# Minibinder designs against a Rhodocyclus PEP-CTERM protein

The target is a PEP-CTERM sorting domain-containing protein from Rhodocyclus.

Target sequence: MKFAHSLIAVALSAAALSAHADSVTPLTTPDWNTFYFADAGSHWLDDFAANAPGNLSFSLSLSGPAWLKVTDLGTTGDVFEVFDNGRSLGLTSAPQLANTQDIGIDFDAAFASRDWSHGQWLLGAGTHVITGLVSRSPVGAGIGGLQVTAVPEPDAYALLLAGLGLLGWAARRRAVRGESVHA

Starting binder: SEEEEILEELFEELEEALENRGSMDGEEFYKKLMKIVVKMILNTKNPEEKEKFEELYIEITKAYFEYFKSQ

Predicted complex (target, then binder):
Amino acid sequence: MKFAHSLIAVALSAAALSAHADSVTPLTTPDWNTFYFADAGSHWLDDFAANAPGNLSFSLSLSGPAWLKVTDLGTTGDVFEVFDNGRSLGLTSAPQLANTQDIGIDFDAAFASRDWSHGQWLLGAGTHVITGLVSRSPVGAGIGGLQVTAVPEPDAYALLLAGLGLLGWAARRRAVRGESVHA
Amino acid sequence: SEEEEILEELFEELEEALENRGSMDGEEFYKKLMKIVVKMILNTKNPEEKEKFEELYIEITKAYFEYFKSQ
Repeated sequence: MKFAHSLIAVALSAAALSAHADSVTPLTTPDWNTFYFADAGSHWLDDFAANAPGNLSFSLSLSGPAWLKVTDLGTTGDVFEVFDNGRSLGLTSAPQLANTQDIGIDFDAAFASRDWSHGQWLLGAGTHVITGLVSRSPVGAGIGGLQVTAVPEPDAYALLLAGLGLLGWAARRRAVRGESVHA
Repeated sequence: SEEEEILEELFEELEEALENRGSMDGEEFYKKLMKIVVKMILNTKNPEEKEKFEELYIEITKAYFEYFKSQ
């Protein structure tokens, strides 16, 4: 019955067209956070959608500079354009299109490999909303990840301790060479 | 619930793809499986089920890799 199959296809299409509002998810640090995607030209997808997923945004507030890392996972060949507060940071790296041994769910290994597309950018202090646009998706579905880790900033005490260490090192070098500071 | 209905439809789609694998080439088959499973991941609220579907996605990518290597 072609009419019955057409009704089922329309019902699935209608369910797929049911709009889910875009979502904003707090990005947890320093862990990898997972995102999912479909075809090239779409954005990273939210993790709840009744058949028509909305766009996923990751939000965070930083007290200082941090590294943002993004990587493909699973099959190779996917590429993302990454945005910070709507401003493009650029594309993740050109992937190797050769299939390699699968590394499972290991974002660190994927990020370290030339086979999976990845990128790294410095974020400043403040509020950030991170999103992605799929530039390439040979399969038309996949999993990726992003991670934010703070860059340690010297604070006043760290700078003071470093300065005292240099002074101690210099004094020790003078004492080793037989130089005396005695009166 | 709506989510349960969608997951049931996706499971049926998955079963149909498995039954019809002989009518697809291998690349088309594995791509279809990956697309269905990513939809299953997106449509489950249960974190334990989501993790199991992610593991299933990874197992399919392993099979796809072995198929591609044999070309």

Every structure and binding effect described here is predicted by computation rather than measured.

## The binder's loops and helix 2 face

Design 1, the p.Arg21Lys variant, should bind more tightly than the starting binder. Neither arginine nor lysine at this loop position keeps hold of the target, and both are positively charged, so the contacts do not explain the gain. This design becomes the incumbent, on which further swaps are built.

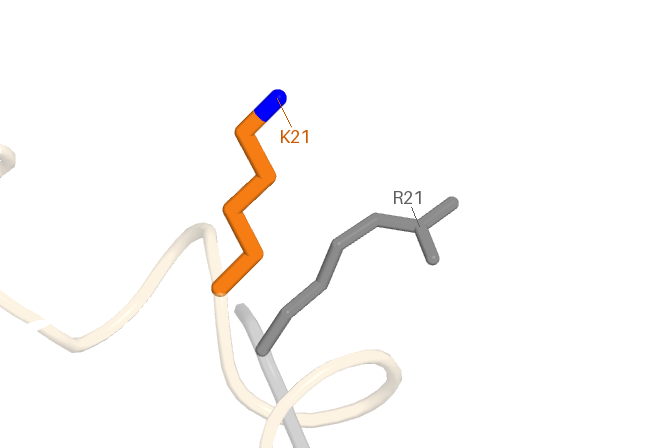
The p.Arg21Lys swap, with the old side chain gray and the new one orange; target residues, blue in close-ups, are too distant to appear here. These views use one predicted model apiece and draw its polar contacts as dashes; the text goes by what most predictions agree on, which may be fewer bonds.

Design 2 is p.Lys31Val + p.Asn43Glu + p.Lys50Tyr + p.Thr61Ser, which our model suggests severely hinders recognition of the target. The variant cannot be placed reliably, so only the old contacts offer clues. Binder Lys31, in helix 2, hydrogen-bonds to the backbone of target Pro138 and lies against Val139; a valine side chain cannot make that bond. Binder Thr61, in helix 3, rests on target Gly74 and Thr75, where serine would offer one methyl group less. Binder Asn43 meets target Ala50, and binder Lys50 grazes target Tyr36. No single swap can be blamed, and the incumbent stays.

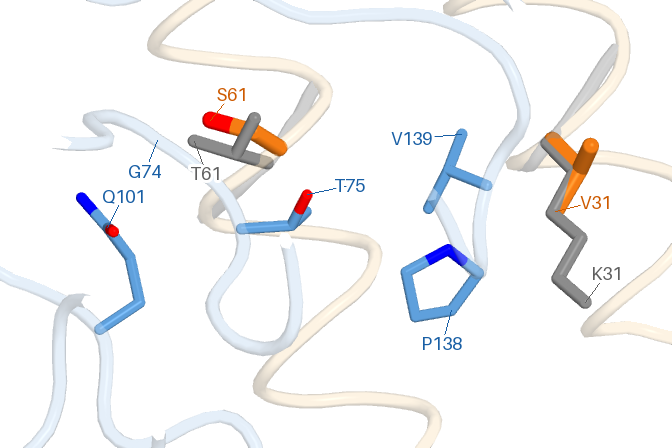
The p.Thr61Ser and p.Lys31Val swaps laid onto the earlier pose, with target Gly74, Thr75, Pro138 and Val139.

For design 3, p.Lys31Asp + p.Ile41Gly + p.Leu42Phe + p.Phe68Tyr, our model estimates greatly diminished binding. Again no trustworthy arrangement emerges. In the incumbent, binder Ile41 and Leu42 cover target Tyr36, with Leu42 also reaching Leu45, while binder Phe68 touches target Ala98. Glycine removes a nonpolar side chain and tends to loosen a helix, phenylalanine may crowd its site, and aspartate cannot donate the hydrogen bond of binder Lys31. Any of these could contribute, and all four swaps are dropped.

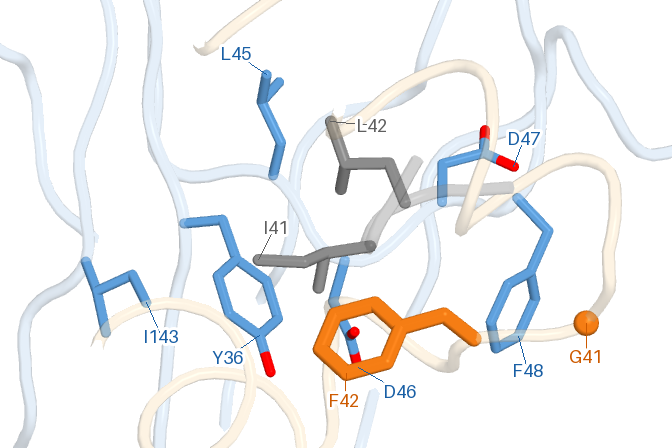
The p.Leu42Phe and p.Ile41Gly swaps laid onto the earlier pose, with target Tyr36, Leu45 and Phe48.

With design 4, p.Ser1Gln, the prediction is simple: it binds about the same. The binder's first residue makes no lasting contact in either form. Elsewhere binder Phe68 leaves target Ala98 at no evident cost. The incumbent keeps Ser1.

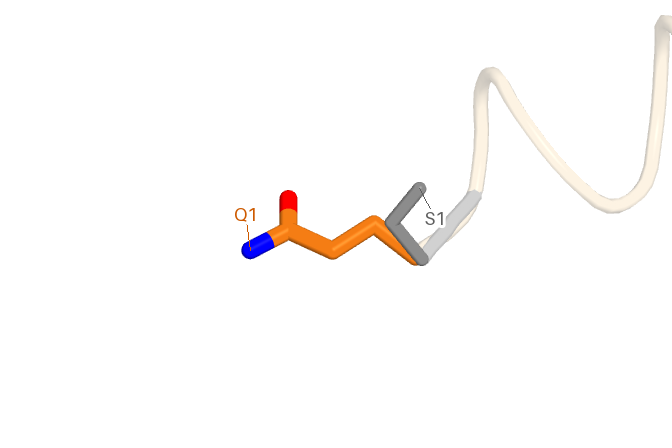
The p.Ser1Gln swap, with the old binder laid onto the new pose and no target residue near enough to draw.

Following p.Lys31Val + p.Met34Val + p.Thr61Asn in design 5, the complex is predicted to be far less stable. Its geometry is too uncertain to read. In the incumbent, binder Met34 spans target Thr75 and Val139, a reach that valine probably lacks, and asparagine would put a polar amide where binder Thr61 meets the target. This is another large loss involving binder Lys31, though always alongside other swaps. Nothing is carried forward.

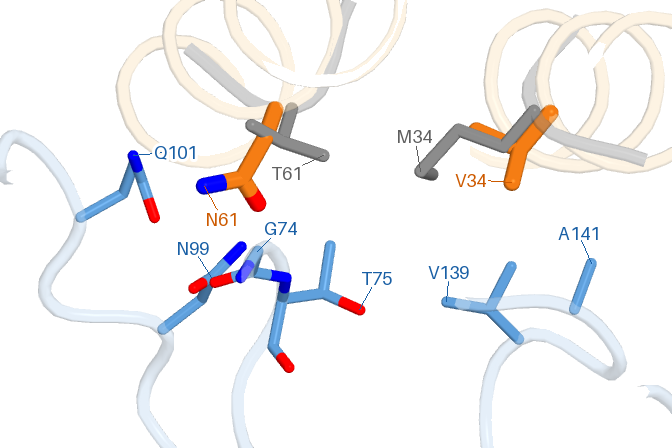
The p.Met34Val and p.Thr61Asn swaps laid onto the earlier pose, with target Gly74, Thr75 and Val139.

## Helix 3 and the loop at target Gly74

In design 6, the p.Phe65Asn swap compromises predicted affinity. The binder's phenylalanine lies against target Asn99 and Thr100, whereas asparagine gives up those contacts and hydrogen-bonds to the backbone of target Gly74. Binder Tyr64 picks up target Val139, and binder Phe68 loses target Ala98. A new hydrogen bond apparently does not repay the loss of a broad ring, perhaps because an amide must shed water to form it. Phe65 stays in the binder.

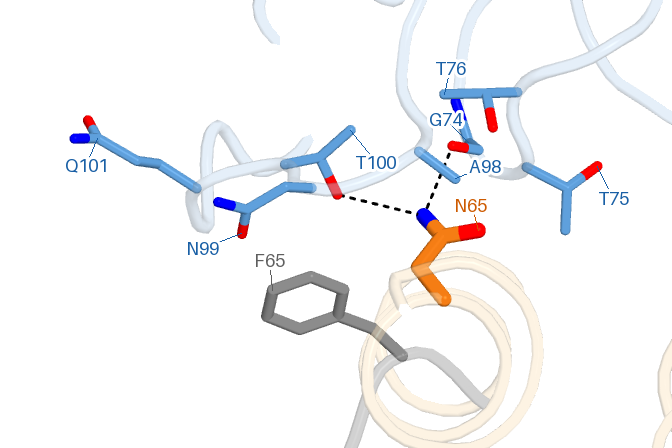
The p.Phe65Asn swap, with target Gly74, Thr75, Asn99 and Thr100.

Design 7, the p.Thr61Val variant, should bind more tightly than the incumbent. Valine has nearly the shape of threonine, with a methyl in place of the hydroxyl, and it rests on the same target residues, Gly74 and Thr75. Nearby, binder Phe65 gains target Thr75 and Asp102, and binder Phe68 shifts from target Ala98 to Asn99, while binder Glu54 loses target Ile143. The likely lesson is that this site prefers a nonpolar side chain. That fits the losses with serine and asparagine here, although neither was tested alone. Val61 joins the incumbent.

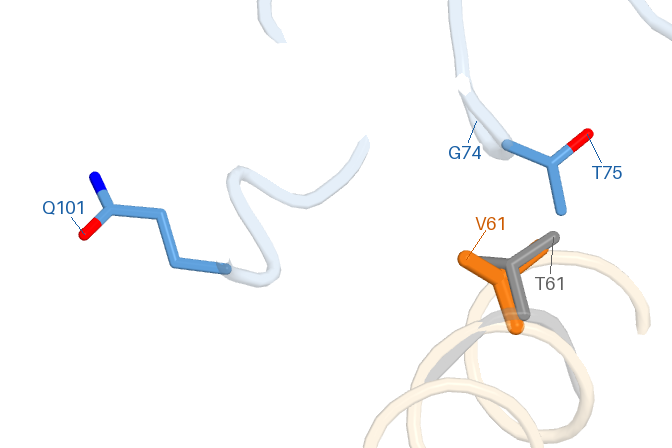
The p.Thr61Val swap, with target Gly74, Thr75 and Gln101.

Design 8 is p.Phe29Tyr + p.Asn43Ser + p.Ile58Phe, which our model suggests enhances recognition. In the incumbent, binder Ile58 touches target Gly104 and Ile105; phenylalanine keeps these and extends to Leu73, Gly74 and Ile143. A flat ring suits such a patch, where glycines leave room between nonpolar side chains. Binder position 29 stays off the target, and position 43 trades target Ala50 for a faint touch on Phe48. Binder Glu54 settles against target Tyr36, while binder Ile6 and Tyr57 lose target Ala50 and Gly74, respectively. The new ring is a plausible cause of the gain, but it is not isolated. All three swaps are kept.

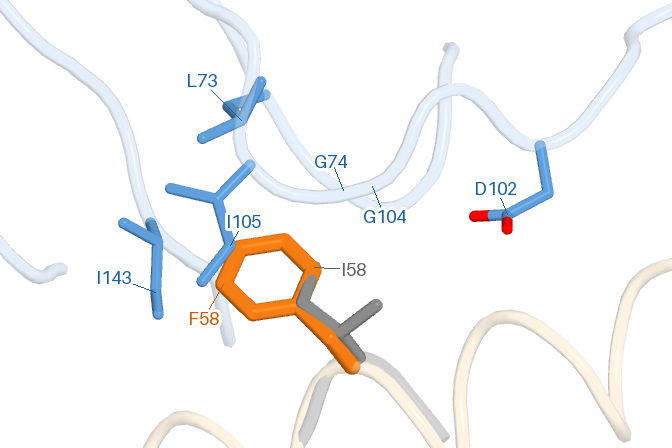
The p.Ile58Phe swap, with target Leu73, Gly74, Gly104, Ile105 and Ile143.

For design 9, p.Glu3Asp + p.Lys45Gln + p.Tyr57Asp + p.Lys69Arg, our model estimates sharply diminished binding. No dependable binding geometry is found. Of the replaced binder residues, only Tyr57 holds a steady contact, with target Ile143. Putting a short, charged side chain against that nonpolar surface is the natural suspect, though the other swaps cannot be cleared. The incumbent stands.

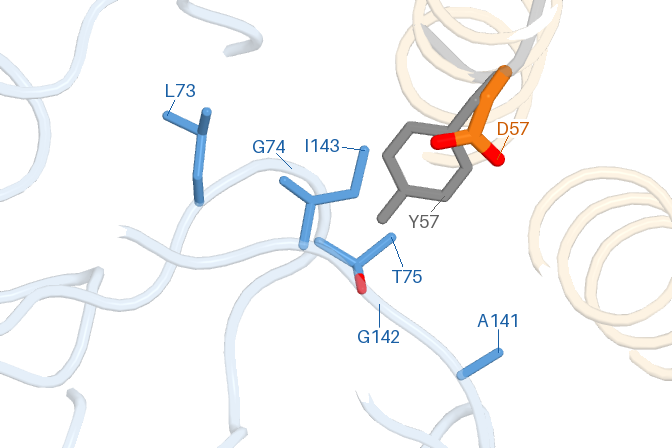
The p.Tyr57Asp swap laid onto the earlier pose, with target Gly74, Gly142 and Ile143.

## Helix 2 and the rim of the interface

With design 10, p.Met34Leu + p.Pro47Lys + p.Glu49Lys + p.Ala63Gly, the prediction is better binding. Binder Leu34 keeps target Val139 but lets go of Thr75, and the other three positions, all in helix 3, have no persistent partner on the target before or after. Binder Glu2 now meets target Ala50, and binder Tyr57 regains target Gly74. The two lysines make the binder less negative, which might suit a target surface bearing Asp46, Asp47 and Asp102, but the contacts establish no cause. This design becomes the incumbent.

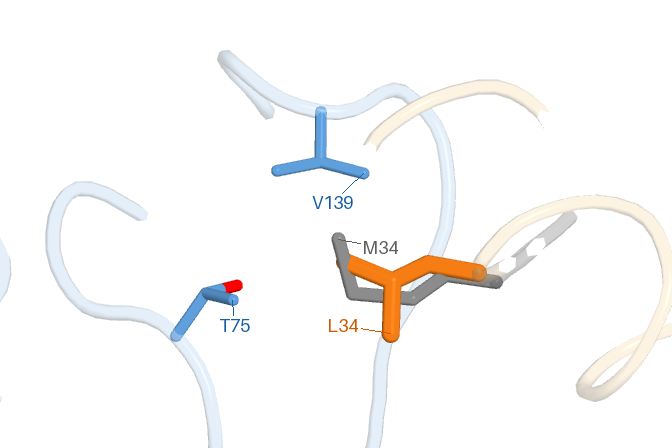
The p.Met34Leu swap, with target Thr75 and Val139.

Following p.Glu13Asp in design 11, the modelled complex is about equally stable. This helix 1 position of the binder keeps its charge and does not engage the target steadily in either form. The swap is not adopted.

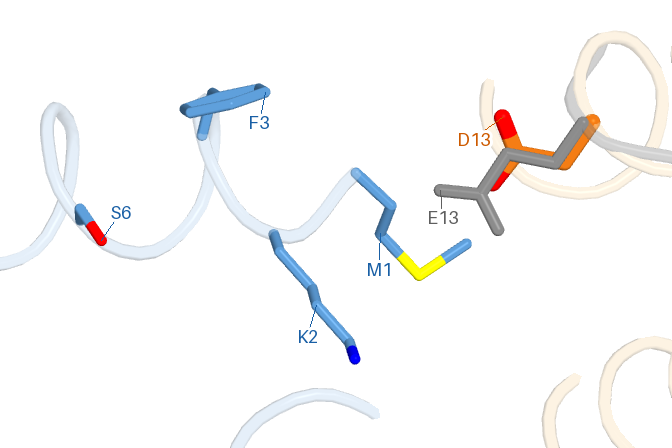
The p.Glu13Asp swap, with target Met1, Lys2, Phe3 and Ser6.

In design 12, the p.Glu2Arg swap leaves predicted affinity about unchanged. The binder's glutamate lies against target Ala50, whereas arginine only brushes target Asn51. Tolerance of a charge reversal suggests that this edge contact carries little weight. The incumbent keeps Glu2.

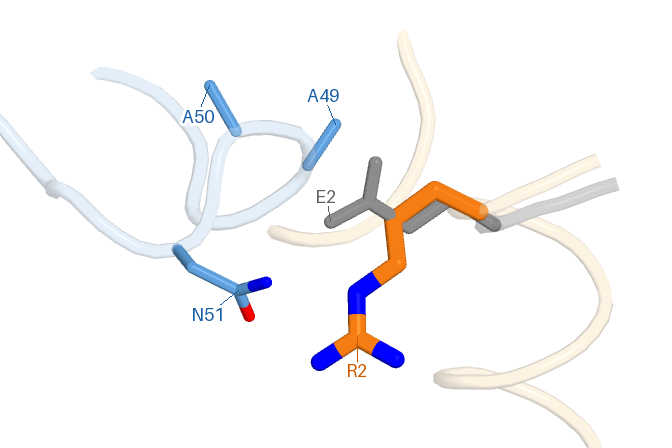
The p.Glu2Arg swap, with target Ala49, Ala50 and Asn51.

Design 13, the p.Lys39Asp variant, should bind about as well as the incumbent. Although it sits in the binder's helix 2, neither residue has a lasting target contact, which probably explains why reversing its charge matters so little. Lys39 is retained.

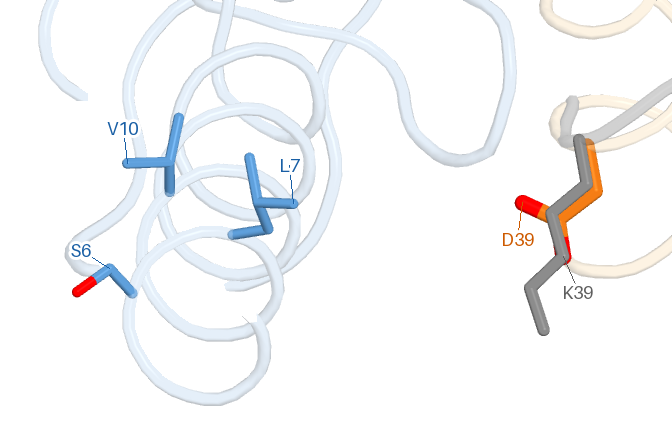
The p.Lys39Asp swap, with target Ser6, Leu7 and Val10.

Design 14 is p.Leu42Thr, which our model suggests has little effect on recognition. Like the binder's leucine, threonine contacts target Tyr36 and Leu45, but it loses Asp47, and the backbone-to-backbone hydrogen bond moves from target Phe48 to Ala49. Binder Glu2 and Phe65 also lose target Ala50 and Thr75, respectively. A smaller side chain seems sufficient here while Tyr36 and Leu45 remain covered. The incumbent keeps Leu42.

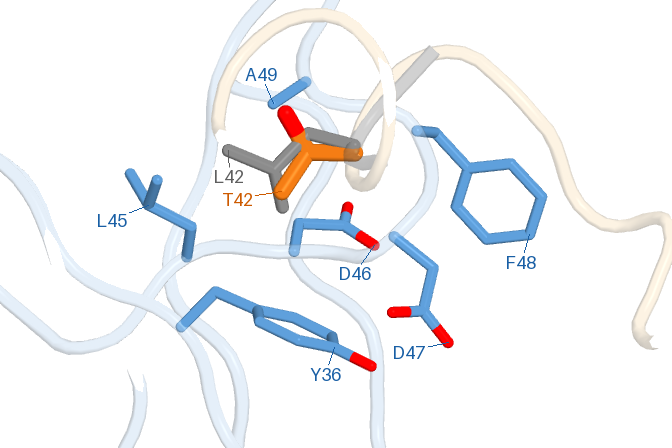
The p.Leu42Thr swap, with target Tyr36, Leu45, Asp47, Phe48 and Ala49.

For design 15, p.Phe68Leu, our model estimates essentially unchanged binding. The binder's phenylalanine only skims target Asn99, and leucine has no regular partner. Binder Tyr57 gains a hydrogen bond to the backbone of target Thr75 without a net benefit. This ring appears dispensable, but the swap is not carried forward.

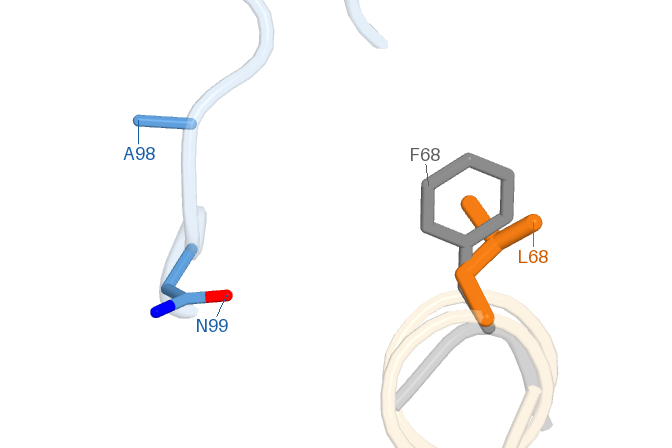
The p.Phe68Leu swap, with target Ala98 and Asn99.

## The whole interface

Design 10 is the best overall. It is predicted to bind far better than the starting binder, with a confidently modelled interface, and carries p.Arg21Lys + p.Phe29Tyr + p.Met34Leu + p.Asn43Ser + p.Pro47Lys + p.Glu49Lys + p.Ile58Phe + p.Thr61Val + p.Ala63Gly.

Final binder: SEEEEILEELFEELEEALENKGSMDGEEYYKKLLKIVVKMILSTKNKEKKEKFEELYFEIVKGYFEYFKSQ

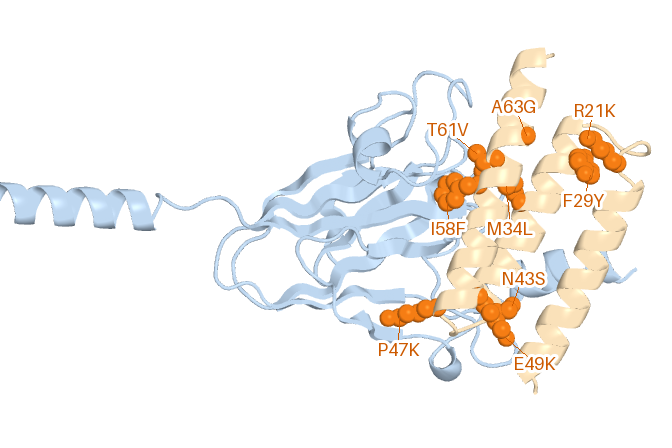
The final complex, with the target pale blue, the binder pale orange and the side chains that differ from the start as orange spheres.

## What this target wants

The predictions favor a largely nonpolar face built from binder helices 2 and 3. Single swaps give the firmest guidance: valine over threonine at binder position 61, against target Gly74 and Thr75, and phenylalanine over asparagine at 65, where the ring finally meets target Thr75, Asn99, Gln101, Asp102 and Trp116. Combined swaps also point to aromatic rings at binder positions 57 and 58, covering target Gly74, Ile143 and their neighbors.

In helix 2, the favored design places Leu34 on target Val139, Val38 on target Ala141 and Gly142, and Ile41 and Leu42 on target Tyr36, with threonine tolerated at 42. Two polar binder residues look worth preserving: Lys31, bonded to the target's Pro138 backbone, and Glu54, bonded to target Tyr36. The former is changed only in combinations and the latter never.

The predictions argue against trading the central rings for small polar or charged side chains, even when a hydrogen bond results, and against shrinking several contact residues at once. Binder positions 1, 2, 13, 39 and 68 accept the swaps tried with little predicted effect.